Q: The target is an HTH marR-type domain-containing protein from Actinomycetes: MAEPNETPWLNDDEQRMWREWLHLDAELLATLNREMQAEAGLSNPDYQVLAVLSESPEGRVRISDLAASLQWERSRVSHHVARMEKRELVSRLECPDDGRGAFVRITGTGQTAIERAAPGHVRAVRRLVFDALTPEEVARLGEIFHRLRSRIGLSAE

The starting design is a 72-residue minibinder: MHTIDAEKQLKEFFASIGKEKQADEFIKKLKAFFGDDDMRLVSYEKVLKFAKKNLGGLTEDQIYDVMDILFQ

A model of the two together, with the target as the first chain:
């Protein structure tokens, strides 16, 4: 256990792992976004919104629930949804009873767009990540990431 | 880290719309106004206002494309 006045600095292995994580996160996201745009004409934010909606029971969610799912500020969701609505990928449904409970629903055009984009997206994820890993490594990383996410969730309480 | 990849993407974006000289200037202004902080720690609305004020030659859709790069 660290002394009260000592910084628990990362050792060399920990520093290397931490820097690789930060670089991987940034570089992977940038690469996937670039390829999605080139192959499907969707940004990664477009795809994320469509994925949440397409997986929902009725193809719709509240703006607040969409923001929570994406980990976005509500204002970002509102602006992005408005842009997607102009492109007919989604539609907004007003909810008069709670004043702020607008829903977002995926359209037929939006569903077609994500169905066309998903195979290329999956191939990119497989090429960039899973082709480099063994099944054992995939399982181990899944366990590790779950443990870390659980710890972060406890800290947020 | 996110700042490094965001700079690359901004430069690529500005080049794609024929405004590549604007990228370096905008990145300088962004850092001067918000510091080196991760944009995800800054209010989306504050950054949007800043972008609208400092990207006068871009369309509204192009400004939101910049916002998508900054907040991904």
């Amino acid at each position: 256990m660290a002394e009260p006045n000592e910084t628990p600095w990362l050792n060399d292995d920990e520093q290397r792992m931490w820097r690789e994580w930060l670089h991987l996160d940034a570089e992977l996201l940038a690469t996937l976004n670039r390829e999605m745009q080139a192959e499907a004409g969707l940004s990664n934010p477009d795809y994320q919104v469509l994925a949440v909606l397409s997986e929902s029971p009725e193809g719709r969610v509240r703006i607040s629930d969409l923001a929570a799912s994406l980990q976005w500020e509500r204002s970002r969701v509102s602006h992005h949804v408005a842009r997607m609505e102009k492109r007919e990928l989604v539609s907004r449904l007003e909810c008069p009873d709670d004043g702020r409970g607008a829903f977002v629903r995926i359209t037929g055009t939006g569903q077609t767009a994500i169905e066309r984009a998903a195979p290329g997206h999956v191939r990119a994820v497989r090429r960039l990540v899973f082709d480099a890993l063994t099944p054992e490594e995939v399982a181990r990383l899944g366990e590790i990431f779950h443990r870390l996410r659980s710890r972060i969730g406890l800290s947020a309480e | 880290m996110h700042t490094i990849d965001a700079e690359k993407q901004l430069k690529e974006f500005f080049a794609s719309i024929g405004k590549e000289k604007q990228a370096d200037e905008f990145i300088k202004k962004l850092k001067a106004f918000f510091g080196d902080d991760d944009m995800r720690l800054v209010s989306y609305e504050k950054v949007l206002k800043f972008a609208k004020k400092n990207l006068g030659g871009l369309t509204e859709d192009q400004i939101y494309d910049v916002m998508d790069i900054l907040f991904q």

Where do they meet?

A: Binder helix 1 lies against target A26, E27 and A30. Helices 3 and 4 meet target P45, E73, S75, R76, H79 and R83. Every structure and binding verdict here comes from computation, not measurement. Each design is compared with the incumbent, the best so far.

Q: Binder D5, in helix 1, touches target A26 and E27; loop residue S43 grazes target E73. Does D5E with S43N undermine the incumbent?

A: No, it keeps pace in the predictions, and the incumbent stays. E5 puts its negative charge near target E27, and N43 still only grazes E73.

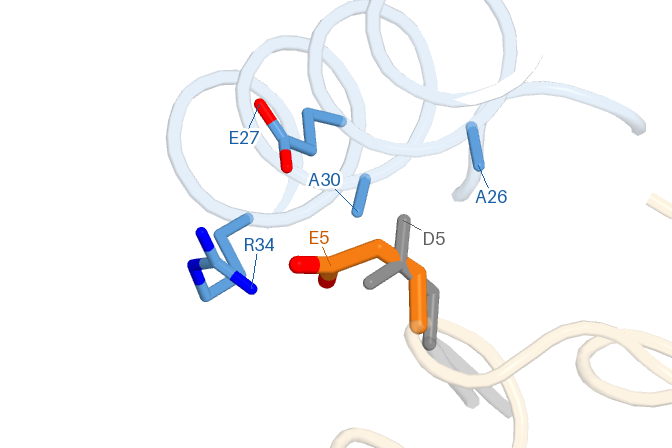
D5E near target A26, E27, A30 and R34, with the old side chain gray, the new orange and target residues blue. Each close-up shows one of several predicted models, with close polar atoms joined by dashes; some don't hold up in repeat predictions, and the text doesn't count them.

Q: Binder V42, in the same loop, hardly reaches target E73. Should V42M go into affinity maturation?

A: It is optional; predicted binding seems unaffected, so V42 stays. Methionine is just as peripheral.

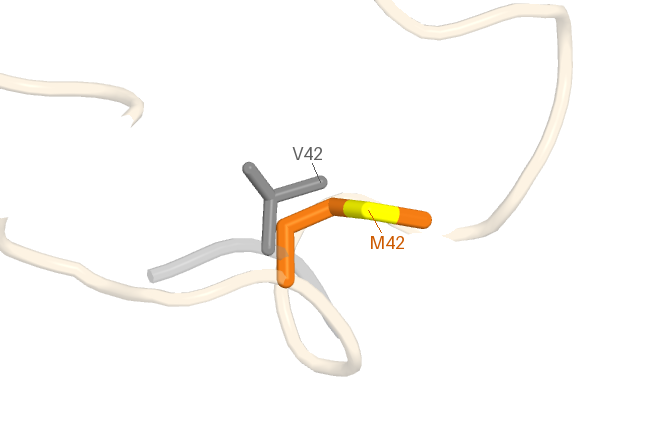
V42M, with no target residue near enough to draw.

Q: Does S43K, replacing the serine that grazes target E73, weaken or strengthen the association?

A: It strengthens the modelled association and becomes the incumbent. K43 also only brushes E73, so contacts don't explain the gain; longer-range attraction between opposite charges might.

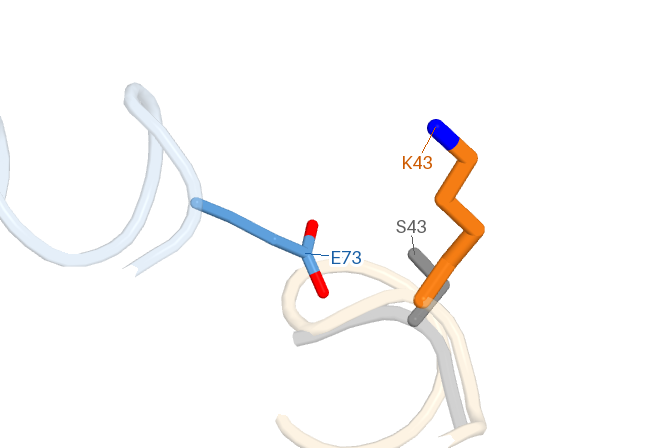
S43K beside target E73.

Q: Binder L48, in helix 3, rests on target H79, and terminal Q72 on target L29. Would ordering L48F with Q72M give me a better binder?

A: No, a worse one is predicted. Both keep their partners, but binder E45 leaves target S75, and binder D68 trades target P45 for R83. The bulkier ring may displace its neighbors, though neither substitution is isolated.

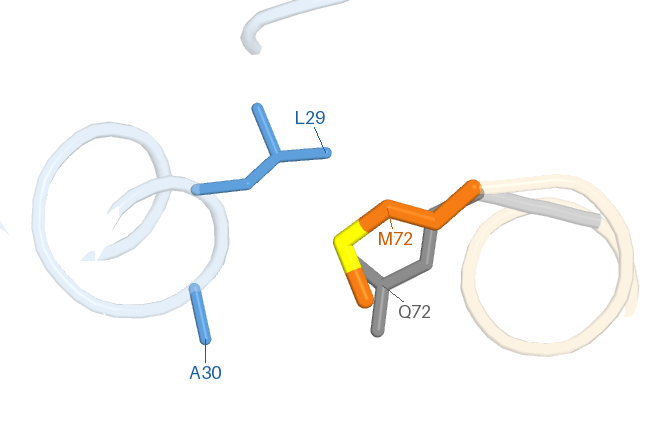
Q72M beside target L29 and A30.

Q: Binder Y64, in helix 4, hydrogen-bonds to target H79 and lies against H79 and R83. Does Y64N, with L48R at the other H79 contact, undermine the incumbent?

A: Yes, according to the prediction. R48 still touches H79, but N64 keeps only R83. The pose shifts, and helix 1 loses target A26 and A30. Stripping hydrophobic cover from H79 may be responsible.

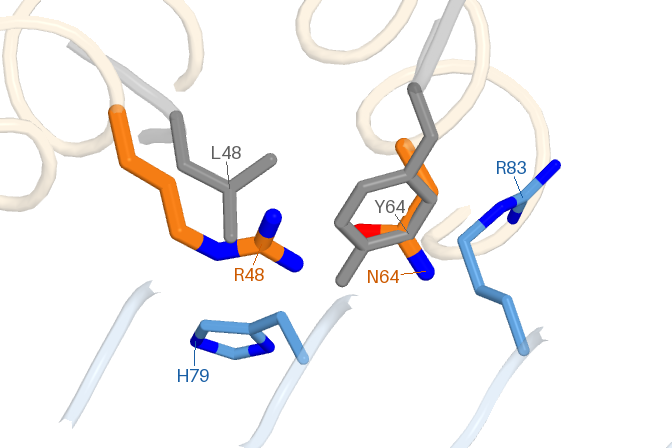
Y64N and L48R near target H79 and R83.

Q: Should L48M alone, changing that leucine on target H79, go into maturation?

A: No; it seems to undermine predicted binding. M48 makes no lasting target contact, and helix 1 again loses A26 and A30. Branched leucine probably fits here better than flexible methionine.

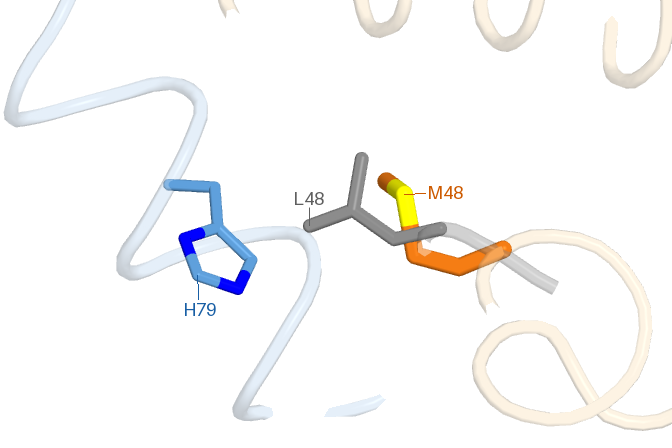
L48M near target H79.

Q: Binder D5 touches target A26 and bonds to the backbone of E27, close to its like charge. Does D5F weaken or strengthen the association?

A: It strengthens it in the model, and joins K43 in the incumbent. F5 lies across target L22, H23 and A26. The ring likely helps by covering a largely nonpolar patch and removing a repulsion that glutamate retained.

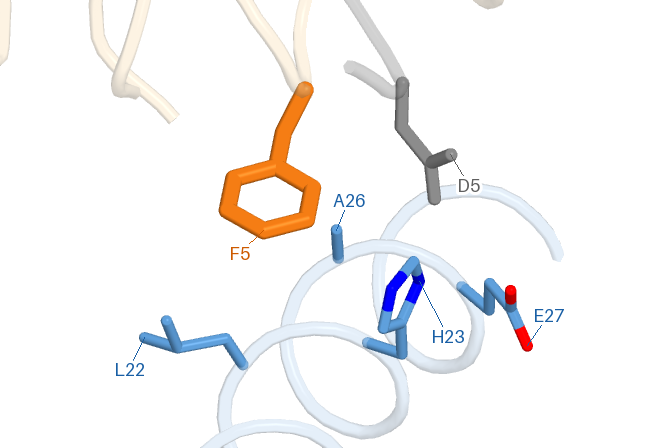
D5F among target L22, H23, A26 and E27.

Q: Binder K43 brushes target E73. Y44, in helix 3, bonds to E73 through its backbone and leans on target R76 and H79. Would ordering K43Y with Y44N give me a better binder?

A: No, a far worse one is expected. Y43 touches E73 and N44 bonds to target S75, but binder positions 44, 45 and 48 all lose H79, and binder F71 loses its backbone bond to R76. The ring at 44 may organize this area, though the lysine goes too.

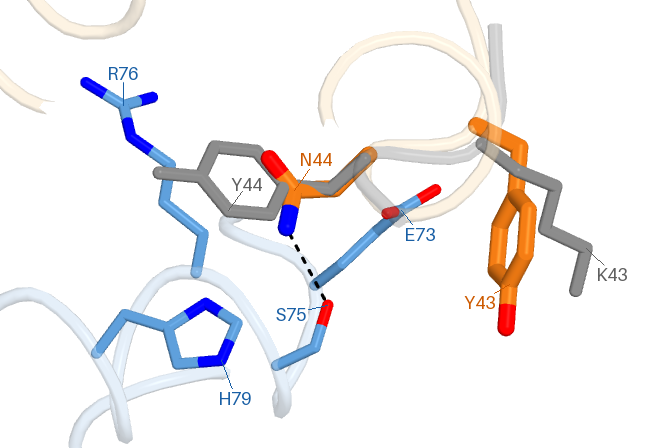
K43Y and Y44N near target E73, S75, R76 and H79.

Q: In helix 4, binder Y64 contacts target H79 and R83, while D68 touches target P45 and pairs with R83. Does Y64D with D68N undermine the incumbent?

A: Yes, predicted binding falls. D64 bonds to H79 and forms a salt bridge with R83, but binder D65 and N68 lack that bridge, and E45 loses its H79 bond. The new charge pair seems a poor exchange.

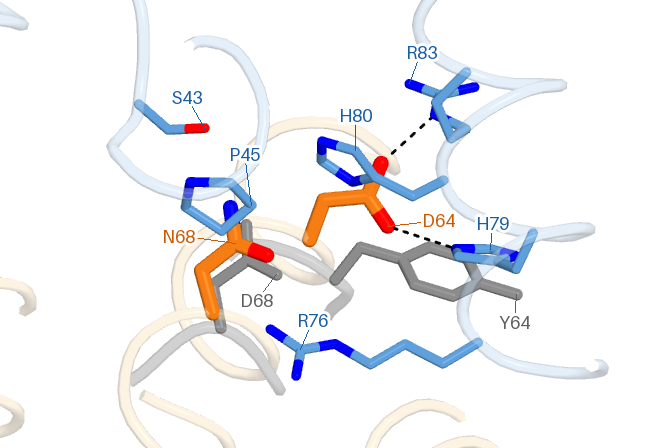
Y64D and D68N near target P45, R76, H79 and R83.

Q: Binder F5 covers target L22, H23 and A26; Y44 meets target E73, R76 and H79. Should F5N with Y44F go into maturation?

A: No; the pair seems to reduce predicted binding. F44 preserves the tyrosine's contacts, whereas N5 reaches only A26. That points toward position 5, without isolating it.

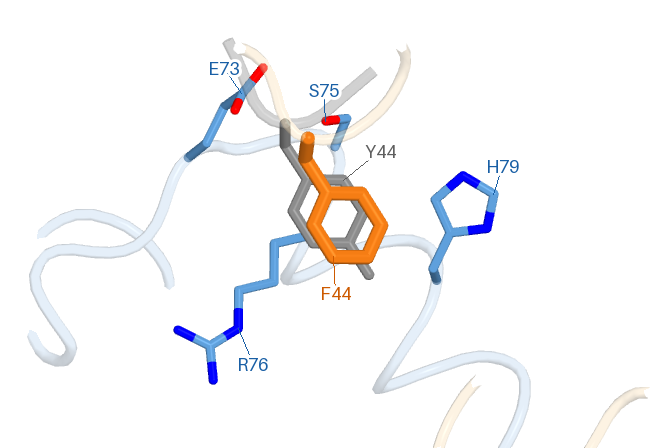
Y44F near target E73, S75, R76 and H79.

Q: Binder I4, in helix 1, has no regular target partner, and Y64 bonds to target H79 while lying against it and R83. Does I4E with Y64F weaken or strengthen the association?

A: It strengthens the computed association, and both enter the incumbent. E4 forms a salt bridge with target R19. F64 still covers H79 and R83, so the hydroxyl bond appears dispensable. Either substitution could supply the gain.

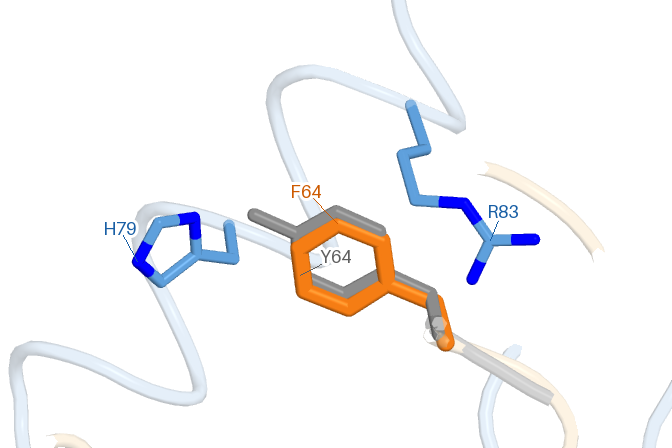
Y64F against target H79 and R83.

Q: Would ordering V42T with F64R, changing the valine near target E73 and the ring on target H79 and R83, give me a better binder?

A: No, a far worse one is predicted, with no reliable placement on the target. Arginine facing R83 could repel it, but threonine's share is unknown.

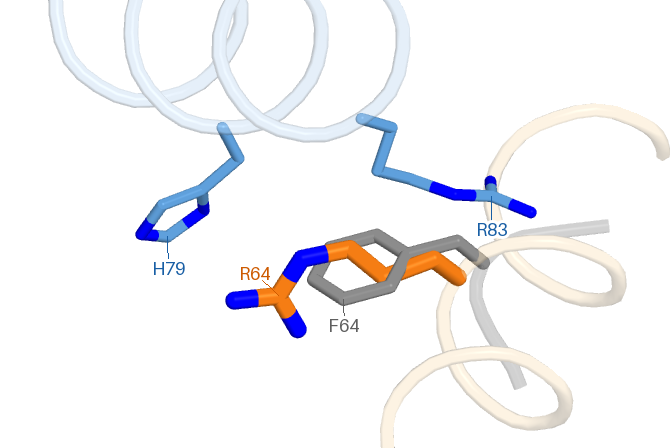
F64R near target H79 and R83.

Q: Binder K43 only skims target E73. Does K43S undermine the incumbent?

A: Yes, modelled binding weakens. Serine skims E73 too, but the reversal agrees with the earlier gain, suggesting that the charge matters.

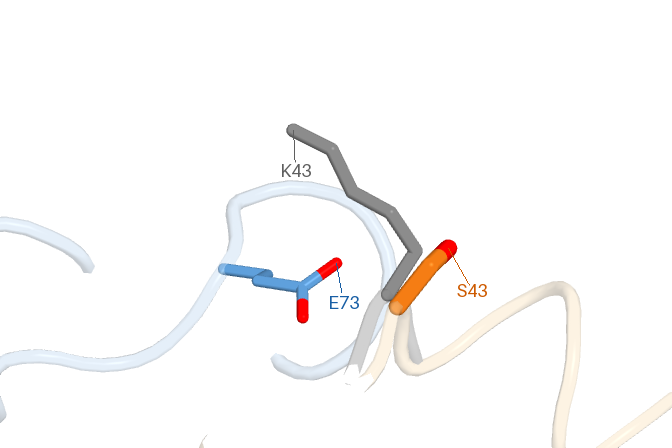
K43S beside target E73.

Q: Binder R40, in a loop, has marginal contact with target D25. Should R40K go into maturation?

A: It is optional; predicted binding is about the same, and R40 stays. K40 has no consistent partner, so that contact probably contributes little.

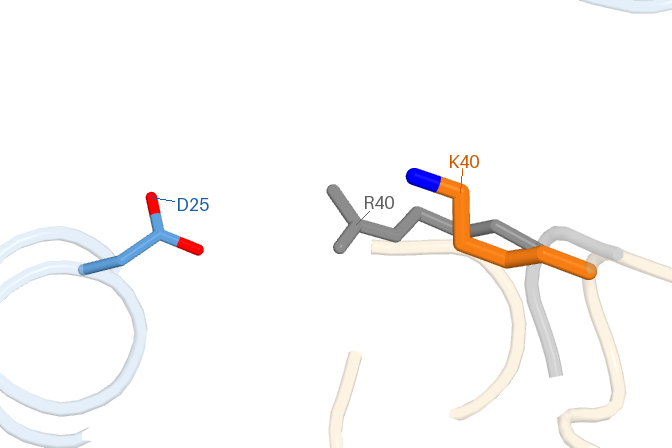
R40K near target D25.

Q: Binder D65, in helix 4, forms a salt bridge with target R83. Does D65P weaken or strengthen the association?

A: It weakens it in the model. P65 scarcely reaches R83, and binder F5 loses target L22. Proline removes the charge and may also distort the helix.

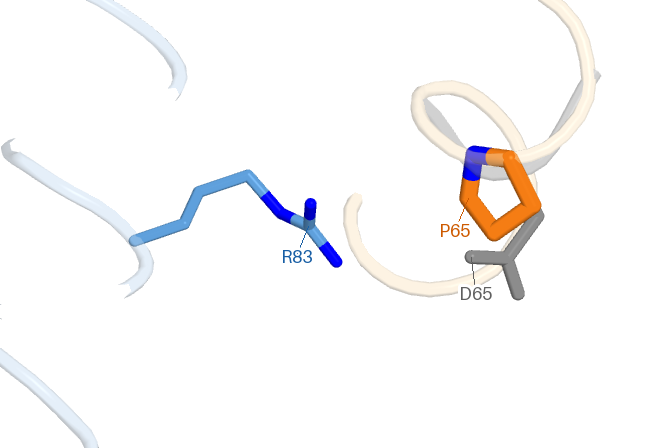
D65P near target R83.

Q: Would ordering F64D alone, replacing the ring on target H79 and R83, give me a better binder?

A: No, a far worse one is expected. D64 touches both, adding a hydrogen bond to H79 and a salt bridge to R83. However, binder E45 loses its H79 bond, Y44 its packing on target E73, and M1 its touch on target A26. Polar bonds apparently cannot replace the ring's broad surface.

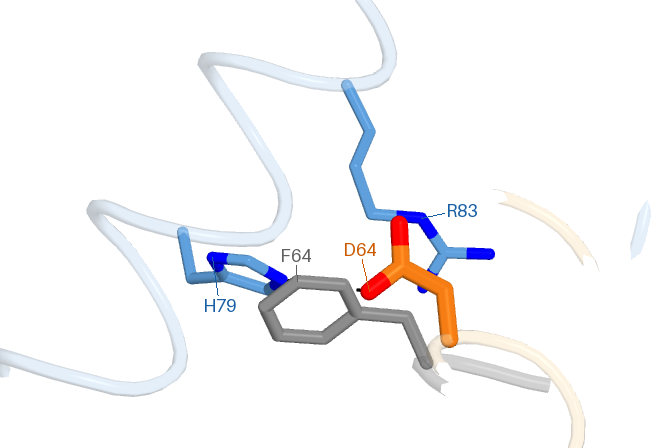
F64D near target H79 and R83.

Q: Binder Y44 sits against target E73, R76 and H79. Does Y44Q undermine the incumbent?

A: Yes, severely, in the prediction, which finds no dependable binding arrangement. Together with the asparagine and phenylalanine designs, this suggests that position 44 needs a ring.

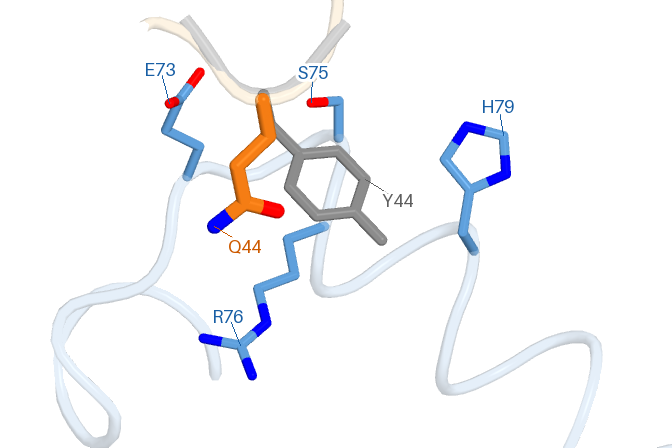
Y44Q laid onto the earlier design's pose, near target E73, S75, R76 and H79.

Q: Which design is best overall?

A: The one carrying I4E, D5F, S43K and Y64F, predicted to bind far better than the start, with a confidently modelled interface: MHTEFAEKQLKEFFASIGKEKQADEFIKKLKAFFGDDDMRLVKYEKVLKFAKKNLGGLTEDQIFDVMDILFQ

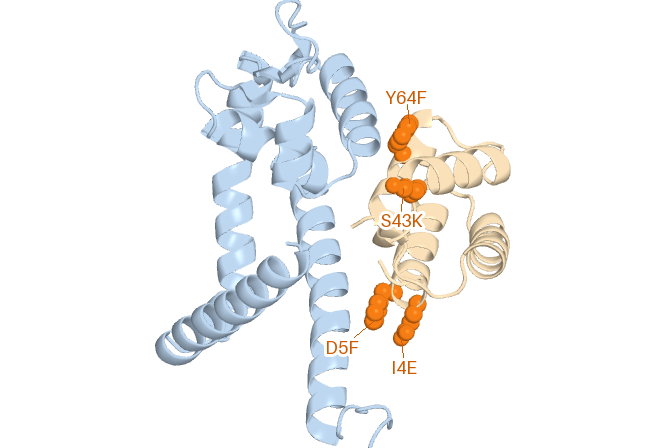
The final complex, target pale blue and binder pale orange, with side chains that differ from the start as orange spheres.

Q: What does this target want from a binder?

A: The predictions favor aromatic rings at binder position 5, over target L22, H23 and A26; at 44, against target E73, R76 and H79; and at 64, over target H79 and R83. Leucine at 48 completes the cover of H79, and E45 hydrogen-bonds to it.

Around these, they favor complementary charges: binder K43 near target E73, D61 and D65 toward target R83, D68 toward target R76, and possibly E4 toward target R19. Binder positions 40 and 42 tolerate lysine and methionine respectively.

They disfavor trading the rings for polar or charged side chains, even when new bonds appear, as well as methionine at 48 and proline at 65.